# Redesigning a nanobody against a UPF0102 protein

The target was DC094_02345, a UPF0102 family protein from Pelagibaculum spongiae.

Target sequence: MEHFSSLRLWQKKERQAERFLIEQGLKLLGRNFHCKHGEIDLIMKDRQTLVFVEVRYRNNSRHGSPAASVSPSKQNKIRKSAQIYLQRYVHRNSMEPRCRFDVISLQPGKTNWLPGAF

The binder was a 124-residue nanobody, numbered here sequentially along the chain rather than by an antibody scheme.

Starting nanobody: DVQLVESGGGLVHPGGSLRLSCAASGRTISDYAMGWFRQAPGKDREFVAAIRWDGSKTYYADSVQGRFTISRDNDKNSVYLQMNSLKPEDTAVYYCAADLFLGEEITAETFDYWGRGTQVTVSS

Modelled complex:
Amino acid sequence: MEHFSSLRLWQKKERQAERFLIEQGLKLLGRNFHCKHGEIDLIMKDRQTLVFVEVRYRNNSRHGSPAASVSPSKQNKIRKSAQIYLQRYVHRNSMEPRCRFDVISLQPGKTNWLPGAF
Amino acid sequence: DVQLVESGGGLVHPGGSLRLSCAASGRTISDYAMGWFRQAPGKDREFVAAIRWDGSKTYYADSVQGRFTISRDNDKNSVYLQMNSLKPEDTAVYYCAADLFLGEEITAETFDYWGRGTQVTVSS
């Protein structure tokens, strides 16, 4: 049974980030949401806060590349997508939650969680 | 908000075909992913098919793959389900659904807007 190994690796790493956040007490709302304006890797709930998560994978360590490794263009797409998701969430739940944007940076043997990274 | 109205349901013999239509109003569907779900008596609403806002990708439940075809016509603000080689287990109320997002998992809980359904009955 042949698979696209890079896709399966990405899915495994994204699930690593998801499990890590669940261990921190967050609840999963969804994975890999796509809309017309972009995509969001994970959407989580931290008590009353809606958390939009960008998962980054690196196979080596480099200093000087923290949350800034998410480009301004990518951040904009995530913000636009999150804004639409928020409007939908408010409509669905009749409740305006707090929001934040987190980055999970995955490296061999290390998970770096950057709450409120942008 | 989007309002959705299904039509085209009915009674058909096994092996037959039906074409369901879903007319949208209130907003253009060009921003929405569209889907079809079905609910048989005593069962949960289950995923049948979905299509991206621009028609670039379609998704099907394993049980209907190769027999059903979802399509959209954004100019007519409509989405369709062509159902071929129908079986008795396809008997259900079919619902049109819309959402601004498609996630990795396509379930009824991920769609915000729903039609009232159209009955499809497949029997000898």
């Amino acid at each position: 049974m042949e698979h696209f190994s890079s896709l399966r690796l990405w899915q495994k790493k994204e699930r690593q980030a998801e499990r890590f956040l669940i261990e921190q007490g967050l609840k999963l709302l969804g994975r890999n949401f796509h809309c017309k304006h972009g995509e969001i890797d994970l959407i989580m709930k931290d008590r009353q806060t809606l958390v939009f998560v960008e998962v980054r994978y690196r196979n080596n360590s480099r200093h000087g590349s923290p949350a800034a490794s998410v480009s301004p263009s990518k951040q904009n797409k995530i913000r636009k997508s999150a804004q639409i998701y928020l409007q939908r969430y408010v409509h669905r739940n009749s409740m305006e939650p707090r929001c934040r944007f987190d980055v999970i940076s995955l490296q061999p043997g290390k998970t770096n969680w950057l709450p409120g990274a942008f | 908000d989007v309002q959705l109205v299904e039509s085209g349901g009915g009674l058909v013999h096994p092996g037959g075909s039906l074409r369901l239509s879903c007319a949208a109003s209130g907003r253009t569907i060009s921003d929405y992913a569209m889907g079809w779900f079905r609910q048989a008596p005593g069962k949960d609403r289950e995923f049948v098919a979905a299509i991206r806002w621009d028609g670039s990708k379609t998704y099907y439940a394993d049980s209907v793959q190769g027999r059903f075809t979802i399509s959209r016509d954004n100019d007519k603000n409509s989405v369709y389900l062509q159902m071929n080689s129908l079986k008795p287990e396809d008997t259900a109320v079919y619902y049109c659904a819309a959402d601004l997002f498609l996630g990795e998992e396509i379930t009824a809980e991920t769609f915000d807007y729903w039609g009232r359904g159209t009955q499809v009955t497949v029997s000898s």

The site on the target combined strand residues R31, F33, H34, C35 and E39, loop residues N32 and K36, and helical residues I84, Y85, R88 and R92. Every structure and outcome below was computed, and none rests on a binding measurement.

Each candidate was made from the best design so far, the baseline, and compared with it. The first baseline was the starting nanobody, which had no reliably predicted position on the target.

## Candidate 1: F101N and G103N

Predicted affinity decreased when F101N and G103N were introduced together in CDR3. One replacement exchanged an aromatic ring for a small polar amide, and the other put a side chain on a flexible glycine. Neither this candidate nor the baseline could be placed with confidence, so contacts could not explain the loss.

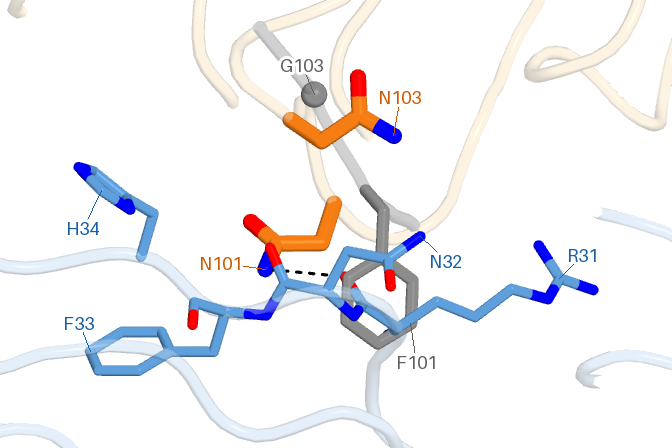
F101N and G103N near target R31, N32, F33 and H34, with the old binder laid onto the new pose, old side chains gray, new ones orange and target residues blue. In every panel, a dashed line is a polar contact in that particular model; a bond that most other predictions lack is treated as absent in the text.

## Candidate 2: G103H

G103H, on its own, was predicted to be damaging. Histidine adds bulk and allows fewer backbone conformations than glycine, which may have mattered in this CDR3 loop. The binding mode remained uncertain before and after, however, so no particular interaction could be blamed.

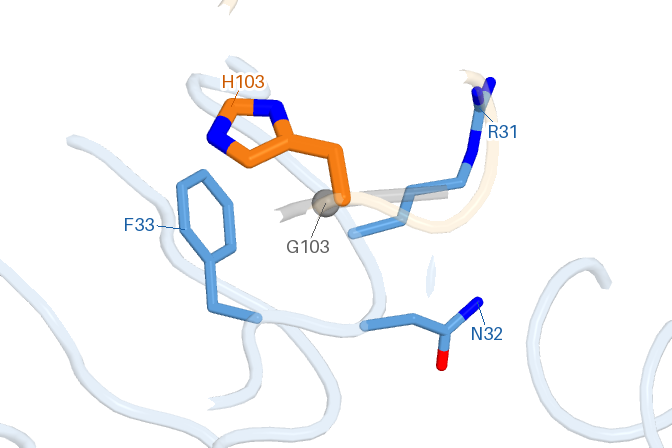
G103H with target residues R31, N32 and F33.

## Candidate 3: D31W

In CDR1, D31W reduced predicted binding. It removed a negative charge and installed a large aromatic side chain, yet the nanobody still found no dependable position on the target. With no trustworthy contacts to explain the result, the starting sequence remained the baseline.

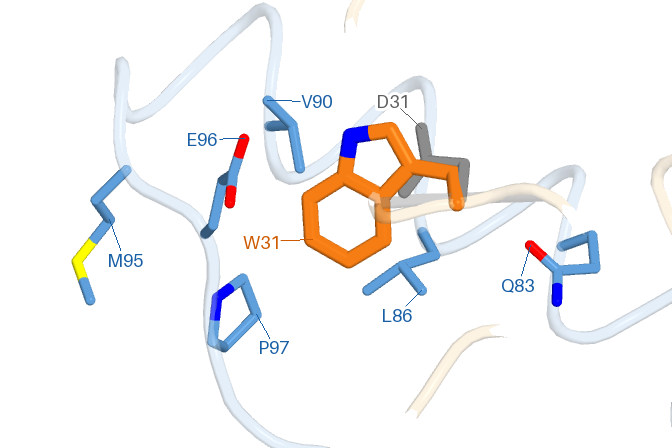
D31W with target Q83, L86, V90, M95, E96 and P97, the old binder laid onto the new pose.

## Candidate 4: D99N and E104D

The CDR3 pair D99N and E104D brought a large predicted gain. The nanobody now had a well-defined place on the target. Its D104 rested against target R31 and N32, forming a backbone-to-backbone hydrogen bond with R31 and a hydrogen bond with N32, although it also lay close to the like charge of target E14. The binder's N99 only grazed target R88.

Aspartate is one carbon shorter than glutamate and may have fitted this stretch more snugly, while neutralizing position 99 may have helped the loop settle. Because the replacements arrived together, neither could take the credit alone. Both were carried forward in the new baseline.

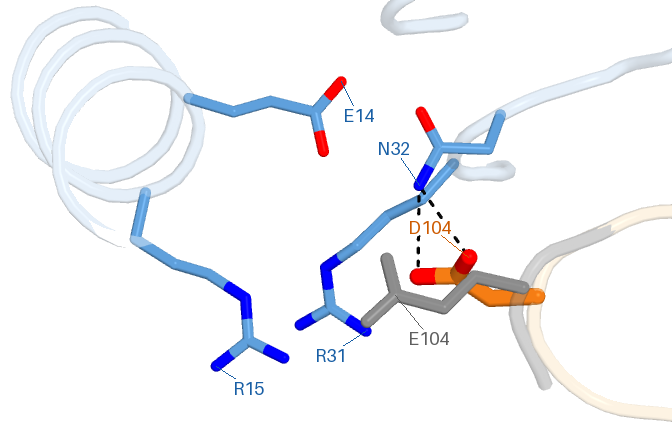
E104D with target residues E14, R15, R31 and N32.

## Candidate 5: R52K and L102H

Combining R52K in CDR2 with L102H in CDR3 sharply decreased predicted affinity. In the baseline, binder R52 had brushed target H34, and binder L102 had formed a backbone-to-backbone hydrogen bond with that same residue. The candidate no longer had a credible docking position.

Lysine kept the positive charge, and histidine could in principle have made the same backbone bond. A backbone bond still depends on the shape of its loop, which a new side chain may disturb, but the two effects could not be separated.

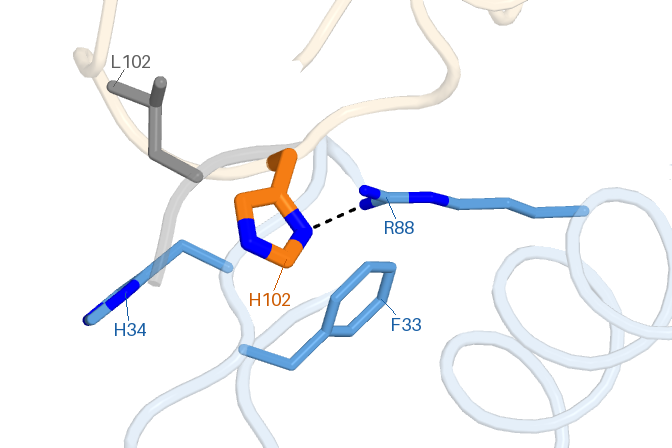
L102H with target residues F33, H34 and R88.

## Candidate 6: R52Q

Predicted binding was essentially unchanged by R52Q. Glutamine made the same glancing contact with target H34 as arginine had. Elsewhere, binder L102 gained packing and a backbone hydrogen bond with H34, and binder D104 was no longer close to target E14.

These shifts brought no net benefit, and the baseline kept R52. In this background, a positive charge at position 52 appeared dispensable.

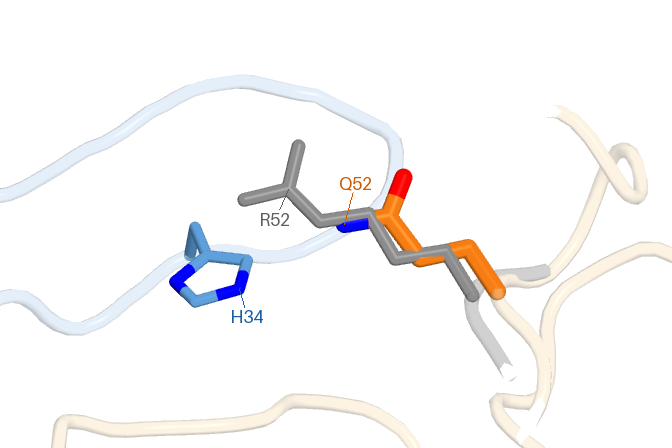
R52Q with target residue H34.

## Candidate 7: W53Y and D112Q

A large predicted loss followed W53Y in CDR2 together with D112Q in CDR3. Binder W53 had lain against target H34, C35 and K36, while binder D112 had contacted target R88 and formed salt bridges with R88 and R92. After the replacements, the complex could not be modelled with confidence.

Neutral glutamine cannot form salt bridges, making the missing charge a plausible cause. Tyrosine's different shape and polar hydroxyl may also have contributed.

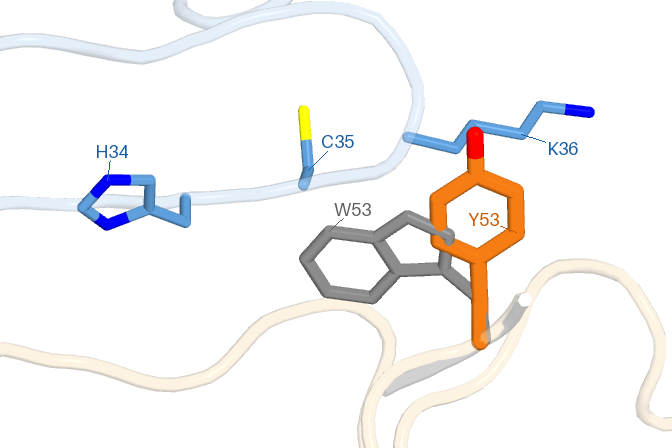
W53Y with target H34, C35 and K36, the variant laid onto the earlier design's pose.

## Candidate 8: G103D

G103D was predicted to be tolerated, with no clear gain. The binder's glycine had lightly touched target R31, N32 and F33. Aspartate extended those light contacts to target G30 and H34, and the neighboring binder D104 lost its proximity to target E14.

Position 103 therefore did not strictly require glycine in this background. The new carboxylate formed no salt bridge, even near target R31, which may explain why it added nothing. The baseline retained G103.

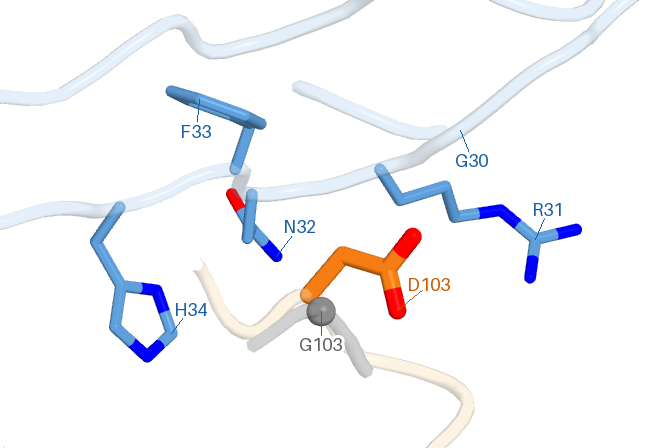
G103D with target residues G30, R31, N32, F33 and H34.

## Candidate 9: L100M and D104E

Predicted binding was greatly reduced by L100M and D104E, both in CDR3. Binder L100 had made hydrophobic contact with target I84, and binder D104 had hydrogen-bonded to target R31 and N32. The candidate lost that well-defined arrangement altogether.

Both replacements looked conservative, since methionine is hydrophobic and glutamate is acidic. Restoring the starting glutamate may have spoiled the fit beside N32, although the longer, more flexible methionine could not be cleared of a role.

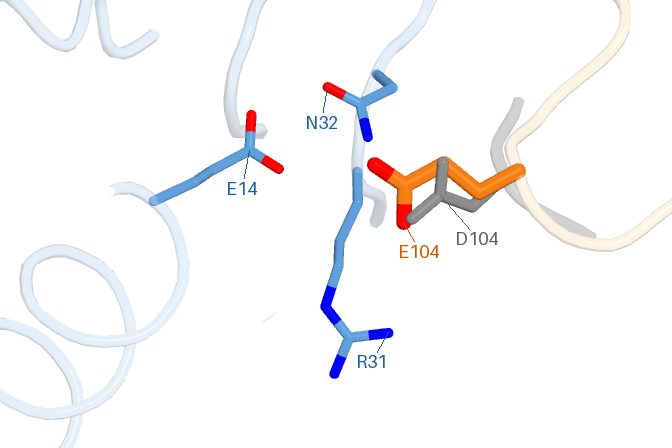
D104E with target E14, R31 and N32, the variant laid onto the earlier design's pose.

## Candidate 10: D31Y

The single replacement D31Y was predicted to be severely damaging. In the baseline, the binder's D31 had formed a salt bridge with target K36. With tyrosine there, the nanobody's placement became unreliable.

Tryptophan had also fared poorly at this position in the starting sequence. Both results were consistent with a preference for a small acidic side chain, though they did not distinguish lost charge from added bulk.

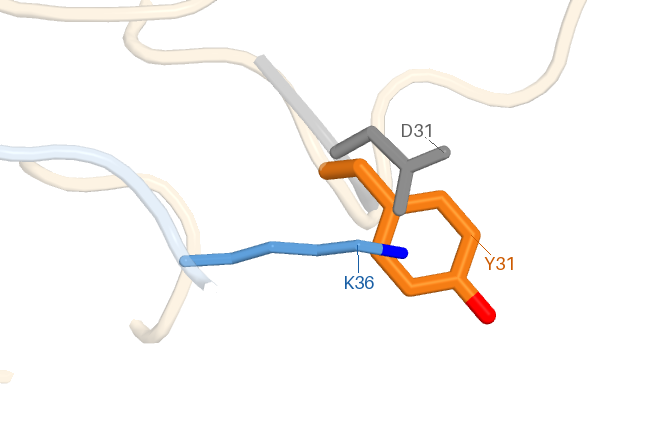
D31Y with target K36, the variant laid onto the earlier design's pose.

## Candidate 11: F111Q and D112E

With F111Q and D112E in CDR3, predicted affinity decreased steeply. Binder F111 had only skimmed target R88 and R92, whereas binder D112 had formed salt bridges with both. No convincing binding mode survived.

Glutamate preserved the charge but may have put it in the wrong place. Alternatively, F111 may have supported the loop from within the nanobody, a role that polar glutamine would fill poorly.

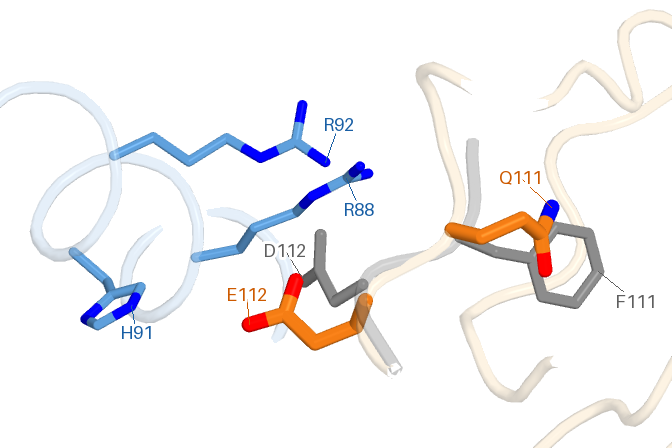
D112E and F111Q with target R88, H91 and R92, the variant laid onto the earlier design's pose.

## Candidate 12: T110W

T110W in CDR3 produced a predicted loss. Threonine had formed a backbone hydrogen bond to target R88, and tryptophan preserved it. The only other change in contacts was that binder D104 no longer sat near target E14, which should not have hurt.

The contacts thus did not explain the result. The large ring may have been awkward for the loop, and it offered no new interaction in return.

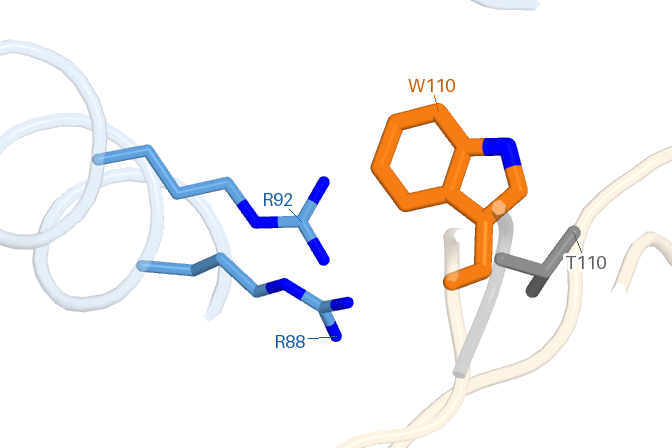
T110W with target residues R88 and R92.

## Candidate 13: D104E and F111M

Pairing D104E with F111M in CDR3 was predicted to be very damaging. The hydrogen bonds from binder D104 to target R31 and N32, and the light contact of binder F111 with target R88 and R92, gave way to an uncertain complex.

D104E had now accompanied large losses with two different partners, strengthening the case for aspartate. Yet both candidates that replaced F111 had also fared badly, so the cause remained ambiguous.

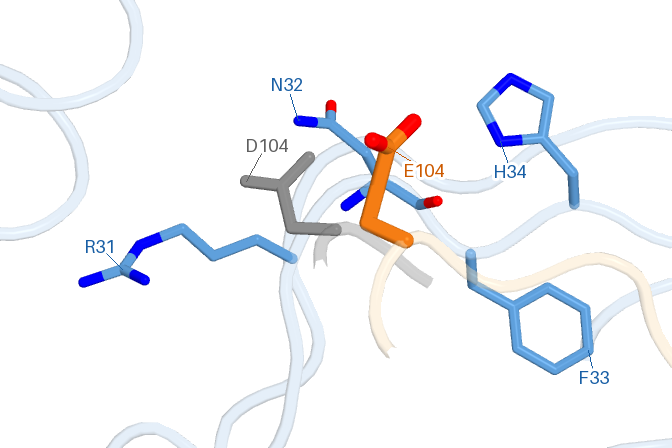
D104E with target R31, N32, F33 and H34, the variant laid onto the earlier design's pose.

## Candidate 14: W53L

W53L in CDR2 greatly increased predicted affinity. Leucine nestled against the same target residues as tryptophan had: H34, C35 and K36. Next door, binder R52 gained a salt bridge with target E39, while binder L100 lost its contact with target I84.

The smaller hydrophobic side chain may have let CDR2 settle so that R52 could reach E39. Evidently this patch did not need an aromatic ring. W53L joined D99N and E104D in the new baseline.

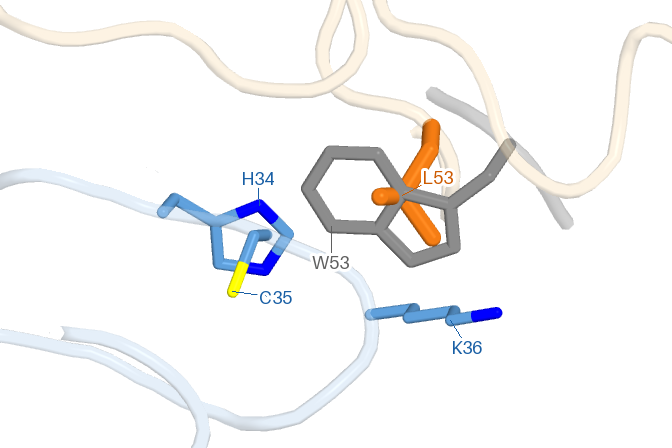
W53L with target residues H34, C35 and K36.

## Candidate 15: F101Y and T110S

Together, F101Y and T110S in CDR3 left predicted binding about the same. Tyrosine kept phenylalanine's contacts with target F33, C35, Y85 and R88 and added a hydrogen bond to R88. Serine lost threonine's backbone hydrogen bond to R88 and made only slight contact with it.

Elsewhere, binder D112 gained packing against target R88, and binder E109 lost a backbone hydrogen bond to target R92. Gains and losses may have cancelled, and neither replacement was kept.

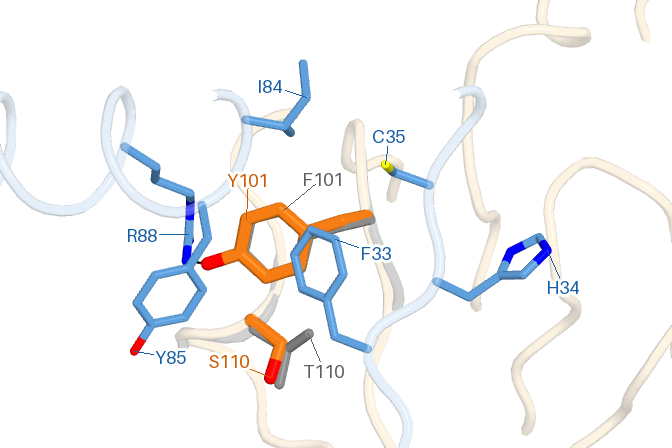
F101Y and T110S with target residues F33, H34, C35, I84, Y85 and R88.

## The final design

The best design overall was candidate 14, carrying W53L, D99N and E104D. Its predicted binding was greatly improved over the start, and its interface was modelled with confidence.

Final nanobody: DVQLVESGGGLVHPGGSLRLSCAASGRTISDYAMGWFRQAPGKDREFVAAIRLDGSKTYYADSVQGRFTISRDNDKNSVYLQMNSLKPEDTAVYYCAANLFLGDEITAETFDYWGRGTQVTVSS

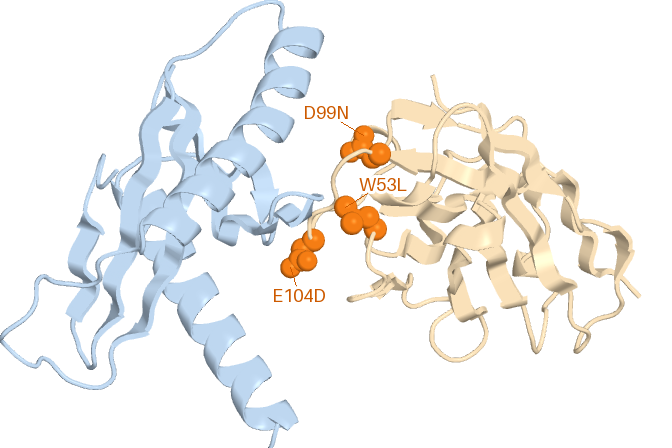
The whole final complex, with the target pale blue, the binder pale orange and side chains that differ from the start shown as orange spheres.

## What this target wants from a binder

The predictions favored acidic binder residues facing the target's positive charges: D31 with target K36, E105 with target R31, and D112 with target R88 and R92. Binder R52 supplied the reverse pairing with target E39, although glutamine was tolerated there before W53L.

Hydrophobic contact came from binder L53, clearly preferred to tryptophan against target H34, C35 and K36, and from an aromatic ring at binder position 101, against target F33, C35, Y85 and R88. Backbone hydrogen bonds tied binder L102 to target H34, D104 to R31, E109 to R88 and R92, and T110 to R88. The short aspartate at 104, which also bonded to target N32, was favored in combination with binder N99.

The predictions argued against large aromatics at binder positions 31 and 110. They also suggested caution about lengthening D104 or replacing F111 or D112, though those changes were only tested in pairs.